# Mutating an antibody Fv against a molybdopterin synthase sulfur carrier subunit

The target was the molybdopterin synthase sulfur carrier subunit from Actinomycetota: MATLRLFASAREAAGCGSDTFPEKSVGALLDAAIGRYGTPFAEVLPTCRVWLNGEEADRETALQDSDEVAVLPPVSGGL

The starting Fv, numbered sequentially along each chain: VH: QVQLVESGPGRVKPSQTLSLTCTVSGDSISSSGSRWNWIRQPAGKELEWIGRILSNGRANYNPSLKSRVTISVDRSKNEFSLTLNSVTAADTAVYFCGRIDYIESKGYWGQGTLVTVSS VL: AIQMTQSPSTLSASVGDRVTITCRASQDIYGMLAWYQQKPGKAPKLLIYDADDLLSGVPTRFSGSGSGTEFTLTISSLQPDDFASYYCQQELQSGTFGRGTKVEIK

Predicted starting complex, target first:
């Protein structure tokens, strides 16, 4: 199972800060998360950066068990 | 009760390799969502993160140590380890192993072990 | 590498005081920041992760806030057990710690 970590508006939309998914790619995991959390999460996700184990990743990136995917919404007004 | 215990030699000669083992009891090192960490603290100084390993063997290291450090996991022994090559007096510190789990909202640290680098 | 600037380095306070410690990151770390407490000769204890999530068993007088580059640890009413050093750590990449804040009895 890979771990999903959610912050700010993504955490709010999902109703949780972390969760686990069995999917084997970043894209498949995010699609499953949309199915689990519903429309509010689906609407926030396109505005977010997606990281794998501390590095930016794309949807095709493969996942192993215990990998960590982070969904990072933009931070308003400050870097 | 989950416990982490550091073990290894308390003294290492300069230019040799420091090796430490963290033995985990009370839970499995293969737990999904767990991050297995090594940190250190020289006497009177701040904490320094050495690196982290996942149960799948993927590791991230402090860039300042990356060329000398390896962290590994042994699932069959429920242990993870630290190897630091080519040590100097600057590597003298208390070394702590730790578990951070974001799914279960848990953090556990060992008591620490002092490693002195001296001739 | 991400640098963490923690302030103040030393803080003198009395039991019952509200204590605020700040940590600033050299780049956006979103909400990926942890706070640790450490007493002399002891292992660090994780208090807060993801900027504002309190670990189970940590007293509710501890709270975290912030996002992006600026973060705060607050102790709402300082207790004798709270005289210690406090460290922030960025969790985004390499796990860099701040230099710590020593909270001393006034």
């Amino acid at each position: 199972m890979a771990t999903l970590r959610l912050f700010a508006s993504a955490r709010e939309a999902a109703g949780c800060g972390s969760d686990t998914f069995p999917e084997k790619s970043v894209g498949a995991l995010l699609d499953a998360a949309i199915g689990r959390y519903g429309t509010p999460f689906a609407e926030v996700l396109p505005t977010c950066r997606v990281w794998l184990n501390g590095e930016e990743a794309d949807r095709e990136t493969a996942l192993q068990d215990s990998d960590e995917v982070a969904v990072l919404p933009p931070v308003s007004g400050g870097l | 009760q989950v416990q982490l215990v550091e073990s290894g030699p308390g003294r290492v000669k300069p230019s040799q390799t420091l090796s430490l083992t963290c033995t985990v009891s009370g839970d499995s090192i293969s737990s999904s969502g767990s991050r297995w960490n090594w940190i250190r603290q020289p006497a009177g100084k701040e904490l320094e993160w050495i690196g982290r390993i996942l149960s799948n063997g993927r590791a991230n290291y402090n860039p300042s140590l990356k060329s000398r450090v390896t962290i590994s996991v042994d699932r069959s022994k429920n242990e993870f380890s630290l190897t630091l090559n080519s040590v100097t007096a600057a590597d003298t510190a208390v070394y702590f192993c730790g578990r951070i789990d974001y799914i279960e909202s848990k953090g556990y640290w060992g008591q620490g072990t002092l490693v002195t680098v001296s001739s | 590498a991400i640098q963490m600037t923690q302030s103040p380095s030393t803080l003198s306070a009395s039991v019952g005081d509200r204590v605020t410690i700040t940590c600033r990151a050299s780049q956006d770390i979103y909400g990926m920041l942890a706070w640790y407490q450490q007493k002399p000769g002891k292992a660090p204890k994780l208090l807060i992760y993801d900027a504002d999530d309190l670990l189970s068993g940590v007293p509710t007088r501890f709270s975290g806030s912030g996002s992006g580059t600026e973060f705060t640890l607050t102790i709402s009413s300082l207790q004798p057990d709270d005289f210690a050093s406090y460290y922030c750590q960025q969790e985004l990449q390499s796990g860099t710690f701040g230099r710590g804040t020593k909270v001393e009895i006034k």

All structures and effects on binding described here were predicted by computer, and none was measured.

## Light leucine 92 to phenylalanine

Light Leu92, in CDR-L3, lay against the target's Trp51. Mutating it to phenylalanine left computed binding essentially unchanged. The ring kept the contact, suggesting that either hydrophobic side chain suited Trp51. Elsewhere, light Glu91 lost its salt bridge to target Arg5, and heavy Tyr102 its backbone hydrogen bond to target Ser18. The starting sequence remained the working design.

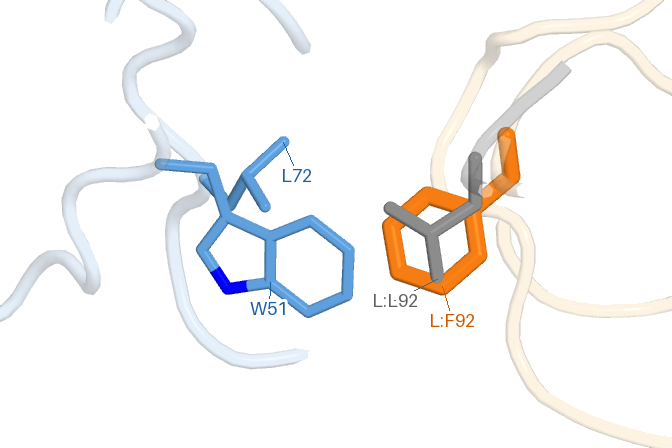
Light leucine 92 to phenylalanine near target Trp51 and Leu72, with the old side chain gray, the new one orange and target residues blue. Throughout, dashed lines are the polar contacts of just the one model drawn; a bond that most other predictions lack is treated as absent in the text.

## Heavy asparagine 56 to phenylalanine, light aspartate 50 to tryptophan

Heavy Asn56, in CDR-H2, hydrogen-bonded to the target's Asp67 and the backbone of Asp65. Light Asp50, in CDR-L2, formed a salt bridge with target Arg5 and touched Phe7. With phenylalanine and tryptophan in their respective places, the variant ranked far lower and was discarded. It could not be placed reliably on the target. Both mutations put bulky rings where small polar groups had partners, so either could have been responsible.

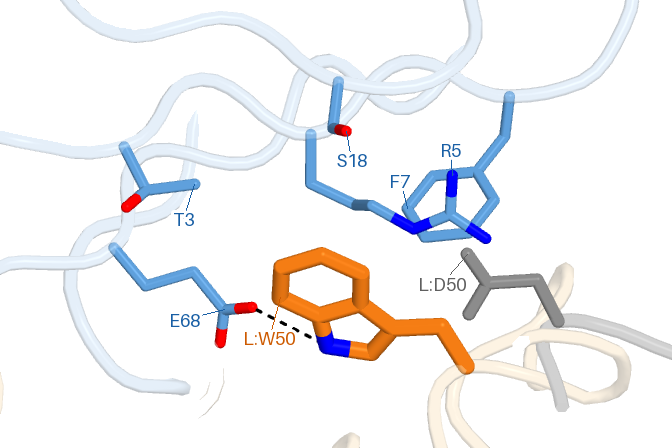
Light aspartate 50 to tryptophan, with target residues including Arg5 and Phe7.

## Light aspartate 50 to isoleucine

This variant changed only light Asp50, the neighbor of target Arg5 and Phe7. Isoleucine was predicted to diminish binding sharply, and aspartate stayed. The binding geometry became uncertain. A hydrocarbon side chain might suit Phe7, but it cannot balance an arginine's charge, which probably mattered more.

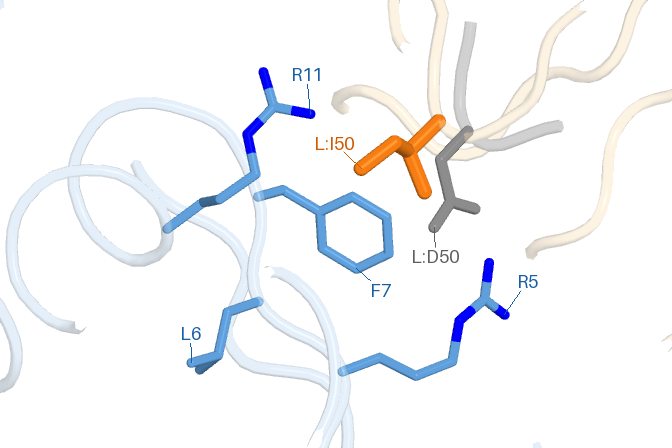
Light aspartate 50 to isoleucine, with target Arg5, Phe7 and Arg11.

## Light glycine 31 to arginine, light leucine 92 to tryptophan

Light Gly31, in CDR-L1, grazed the target's Phe7, while light Leu92 rested on Trp51. Introducing arginine at 31 and tryptophan at 92 made the variant underperform badly in silico, and it was dropped. No dependable complex emerged. Arginine may have crowded Phe7 or been repelled by the target's arginines, or tryptophan may have been too large; the effects could not be separated.

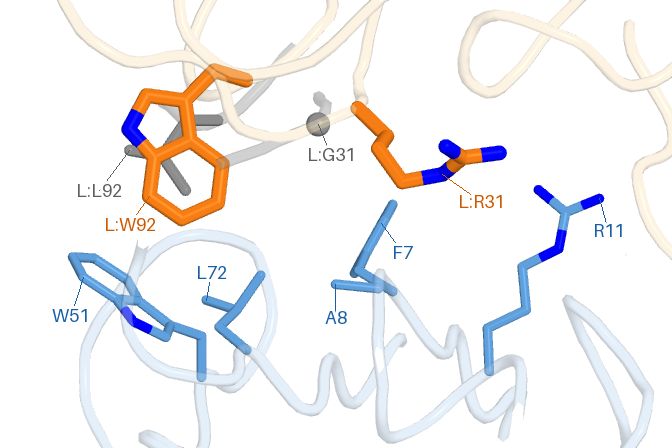
Light glycine 31 to arginine and leucine 92 to tryptophan, with target Phe7, Arg11, Trp51 and Leu72.

## Heavy glycine 33 to lysine, light leucine 92 to phenylalanine

Heavy Gly33, in CDR-H1, made marginal contact with target Thr3. Its mutation to lysine was paired with phenylalanine in place of light Leu92, beside target Trp51. The variant ranked level with the working design and was not kept. Lysine found no lasting partner, so its charge apparently added little. Phenylalanine again met Trp51, while light Gln93 lost contact with that ring.

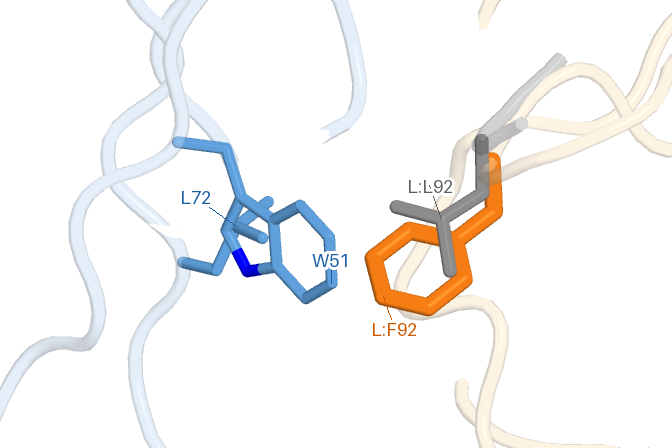
Light leucine 92 to phenylalanine, with target Trp51 and Leu72.

## Heavy serine 32 to leucine

Heavy Ser32, in CDR-H1, brushed the target's Met1, Thr3 and Ser66. Leucine there was expected neither to help nor to hurt, so serine stayed. Leucine settled against Met1, and heavy Asn56 and Arg58 gained contacts with target Ser66 and Asn53, respectively. However, heavy Ile103 left target Thr3 and Ser18, and the salt bridge from light Glu91 to target Arg5 disappeared. Gains and losses may have cancelled.

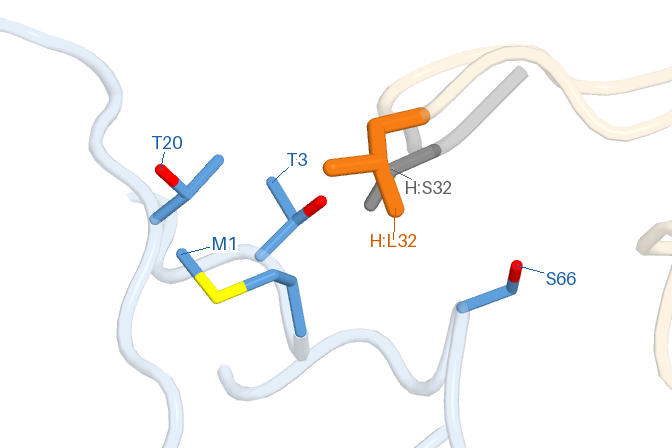
Heavy serine 32 to leucine, with target Met1, Thr3, Thr20 and Ser66.

## Heavy serine 31 to tyrosine, light aspartate 50 to leucine

Heavy Ser31, in CDR-H1, only skimmed target Ser66, whereas light Asp50 engaged Arg5 and Phe7. When they became tyrosine and leucine, respectively, computed binding went down steeply, and the variant was rejected. Its position on the target was unresolved. Losing Asp50 was the likelier cause, given the result with isoleucine alone, although the tyrosine could have contributed.

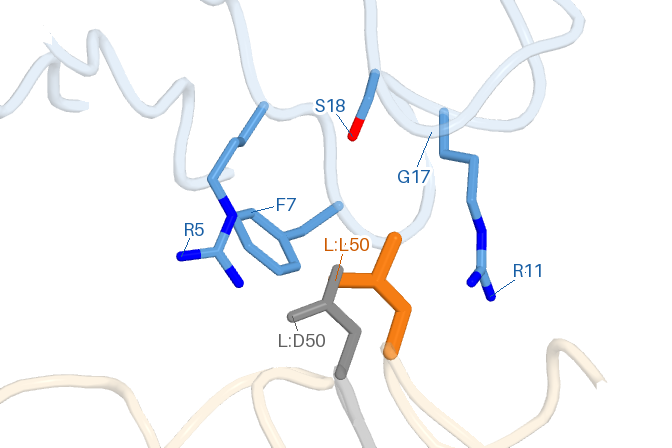
Light aspartate 50 to leucine, with target residues including Arg5, Phe7 and Arg11.

## Light glutamate 91 to aspartate

Light Glu91, in CDR-L3, also formed a salt bridge with target Arg5. Shortening it to aspartate made no appreciable difference in silico, and glutamate was retained. The bridge survived, and heavy Gly33 gained a backbone hydrogen bond to target Thr3. Either acid could apparently reach the flexible arginine.

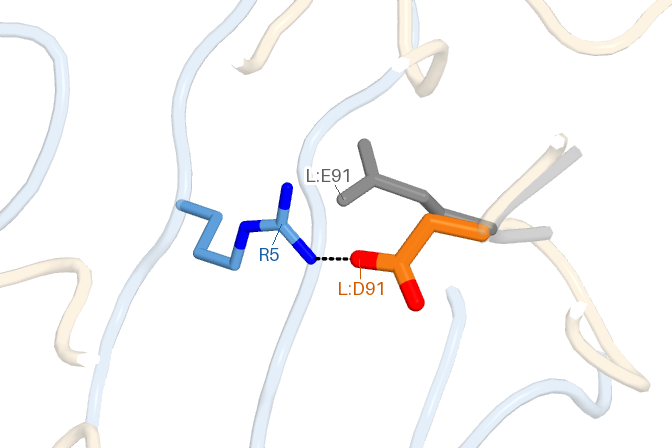
Light glutamate 91 to aspartate, with target Arg5.

## Light aspartate 53 to asparagine

Light Asp53, in CDR-L2, made a salt bridge with Arg11 on a target helix. The asparagine variant ranked about the same and was not adopted. A hydrogen bond replaced the bridge, and heavy Tyr102 lost its backbone hydrogen bond to target Ser18. The charge seemed dispensable, perhaps because light Asp52 also paired with Arg11.

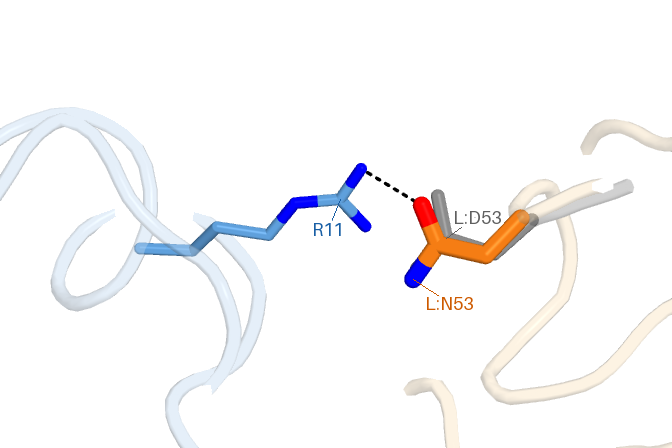
Light aspartate 53 to asparagine, with target Arg11.

## Light aspartate 28 to glutamate, light aspartate 53 to leucine

Light Asp28, in CDR-L1, just reached target Val75, and light Asp53 paired with Arg11. With glutamate at 28 and leucine at 53, the variant outperformed the working design in silico and replaced it. Glu28 made fuller contact with Val75, Leu53 lay against Arg11, and heavy Ser32 gained a backbone hydrogen bond to target Thr3. Glutamate's extra reach may have helped, as may leucine's ability to cover the hydrocarbon part of an arginine. Neither could be credited alone.

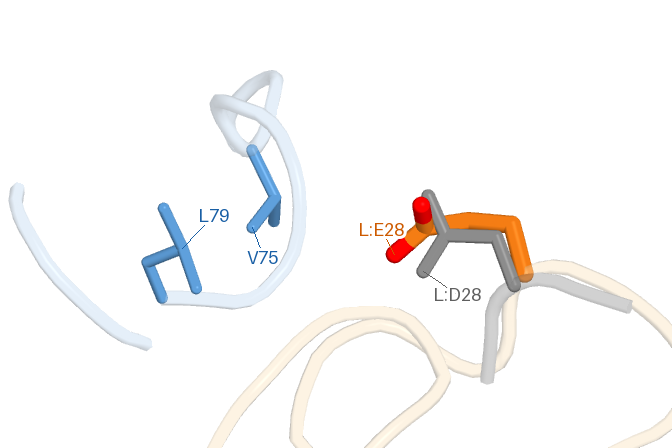
Light aspartate 28 to glutamate, with target Val75 and Leu79.

## Light tyrosine 30 to valine, light leucine 92 to phenylalanine

Light Tyr30, in CDR-L1, leaned on target Leu72, and light Leu92 on Trp51. Mutating them to valine and phenylalanine, respectively, was predicted to boost binding, and both entered the working design. Each kept its predecessor's partner. Light Asp50 gained a backbone hydrogen bond to target Arg11, while light Gln93 left Trp51. Phenylalanine alone had been neutral earlier, which pointed tentatively to valine or the combination; a smaller residue may have let the light chain seat better.

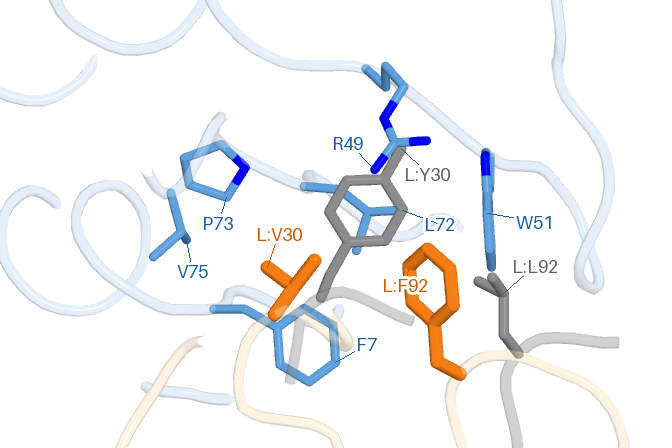
Light tyrosine 30 to valine and leucine 92 to phenylalanine, with target residues including Trp51 and Leu72.

## Light serine 94 to glycine

Light Ser94, in CDR-L3, had no consistent contact with the target. Computed binding went up when it became glycine, and this variant became the working design. Glycine made no steady contact either, but neighboring light Gln93 returned to target Trp51. The effect was presumably indirect: glycine permits backbone angles that other residues disfavor, which may have let the loop adjust.

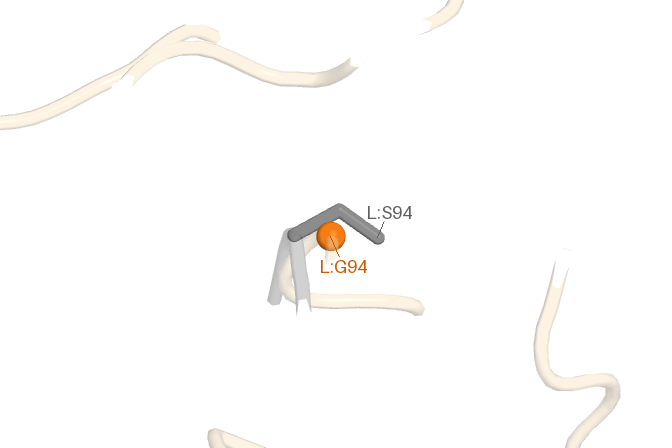
Light serine 94 to glycine, with no target residue close enough to be drawn.

## Light valine 30 to tyrosine

Light Val30 sat against target Leu72. Restoring the original tyrosine was expected to hurt binding, so valine stayed. Tyrosine touched both Leu72 and Pro73 and hydrogen-bonded to target Arg49, so lost contacts did not explain the decline. Its bulk may have compromised the overall fit. This single mutation supported valine's role in the earlier gain, and showed that more contacts need not mean a higher rank.

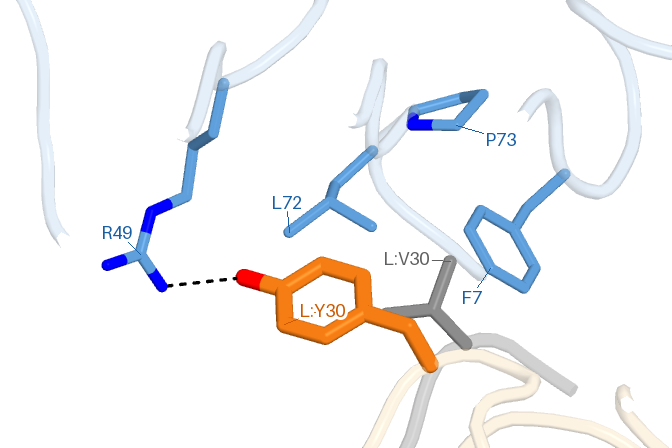
Light valine 30 to tyrosine, with target Phe7, Arg49, Leu72 and Pro73.

## Heavy serine 32 to glutamate, light tyrosine 49 to phenylalanine

Heavy Ser32 lightly touched target Met1, Thr3 and Ser66; light Tyr49, in the framework, had no regular target partner. Glutamate at 32 with phenylalanine at 49 left predicted binding about where it was, and neither was kept. Glu32 lay against Met1 and hydrogen-bonded to its backbone, while Phe49 grazed target Arg5. Heavy Arg35 also came near Arg5, and repulsion between them may have offset any benefit.

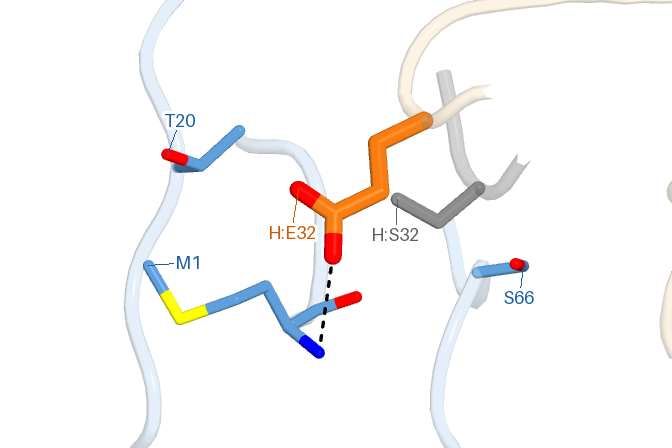
Heavy serine 32 to glutamate, with target Met1, Thr20 and Ser66.

## Heavy serine 32 to glycine, light phenylalanine 92 to glutamate

Here heavy Ser32, with its faint contacts around target Met1, became glycine, and light Phe92, against target Trp51, became glutamate. The variant ranked alongside the working design, which stood. Gly32 only brushed target Ser66, and Glu92 still lay on Trp51, suggesting that an aromatic ring was not essential. Light Val30 and Met32 gained contacts with target Phe7 and Trp51, respectively, perhaps compensating as heavy Arg58 left target Asn53 and light Gln93 left Trp51.

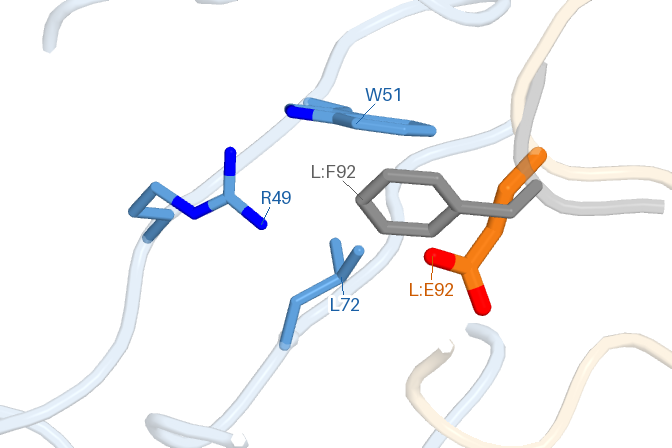
Light phenylalanine 92 to glutamate, with target Arg49, Trp51 and Leu72.

## Heavy serine 32 to glutamate, light glutamate 28 to aspartate

Heavy Ser32, loosely beside target Met1, Thr3 and Ser66, became glutamate, while light Glu28, against target Val75, reverted to aspartate. Computed binding held steady, and the variant was set aside. Glu32 contacted Met1 and Asp28 still reached Val75, although light Val30 lost touch with target Leu72. This hinted that glutamate's extra length at 28 mattered little.

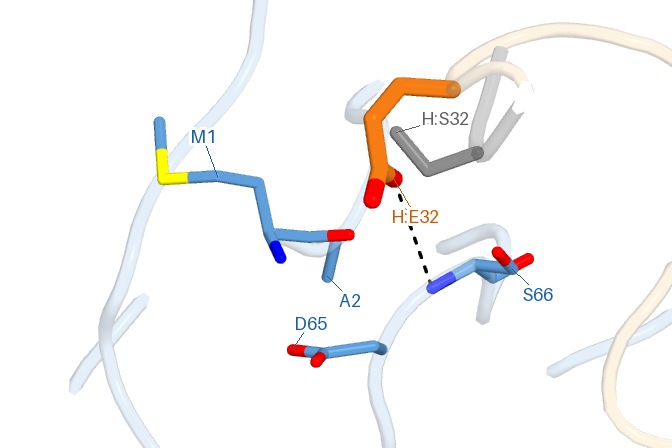
Heavy serine 32 to glutamate, with target Met1, Ala2, Asp65 and Ser66.

## Heavy serine 32 to glutamate

This variant changed only heavy Ser32, at the fringe of target Met1, Thr3 and Ser66. Glutamate had no clear effect on predicted binding, so serine remained. The new side chain lay against Met1 and hydrogen-bonded to its backbone, but a chain terminus is often mobile and may offer little grip. This result also suggested that the mutations previously paired with Glu32 were roughly neutral themselves.

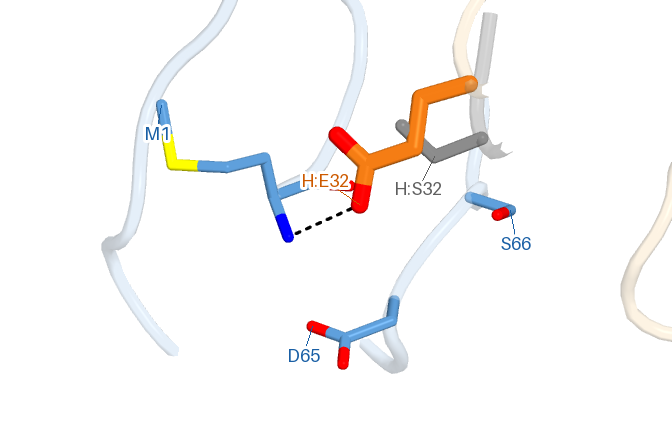
Heavy serine 32 to glutamate, with target Met1, Asp65 and Ser66.

## The final design

The best design carried five light-chain mutations: aspartate 28 to glutamate, tyrosine 30 to valine, aspartate 53 to leucine, leucine 92 to phenylalanine and serine 94 to glycine. It ranked far higher than the start, with a confidently predicted interface.

Its sequence was: VH: QVQLVESGPGRVKPSQTLSLTCTVSGDSISSSGSRWNWIRQPAGKELEWIGRILSNGRANYNPSLKSRVTISVDRSKNEFSLTLNSVTAADTAVYFCGRIDYIESKGYWGQGTLVTVSS VL: AIQMTQSPSTLSASVGDRVTITCRASQEIVGMLAWYQQKPGKAPKLLIYDADLLLSGVPTRFSGSGSGTEFTLTISSLQPDDFASYYCQQEFQGGTFGRGTKVEIK

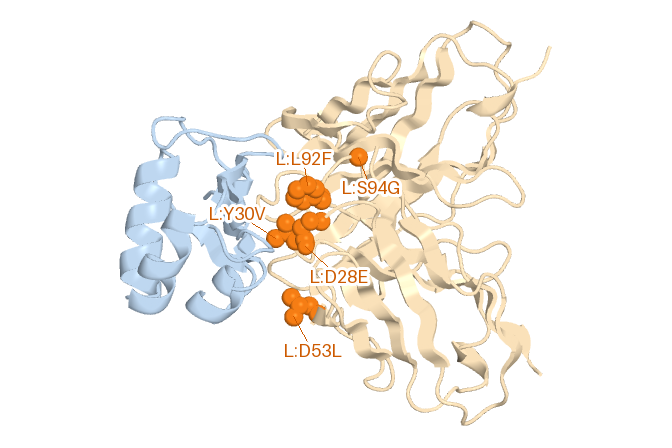
The whole final complex, with the target pale blue, the binder pale orange and side chains that differ from the start as orange spheres.

## What this target wants from a binder

The predictions favored acids facing the target's arginines, above all light Asp50 against Arg5. Either acid served at light 91. Target Arg11 paired with light Asp52, leaving light 53 free to be neutral or hydrophobic.

Across target Phe7, Trp51 and Leu72, they favored light Met32 left in place, compact valine at light 30 and glycine at light 94 behind the contacting Gln93. Light 92 accepted leucine, phenylalanine or, in one paired variant, glutamate.

The unchanged heavy chain supplied the rest of the modelled interface. Arg35 and Arg58 formed salt bridges with target Glu68 and Asp67, while Ser55, Asn56 and Asn60 offered hydrogen bonds to the target's loops. Tyr102 covered target Arg5, and Ile103 covered Thr3 and Ser18 through Thr20. None of these was mutated alone, so their importance was inferred from contacts.

The predictions argued against hydrophobic replacements for light Asp50 and against tyrosine at light 30. They also urged caution with bulky residues at heavy 31 and 56 or light 31, and with tryptophan at light 92, though these appeared only in pairs. Extra contact with target Met1 brought no predicted gain.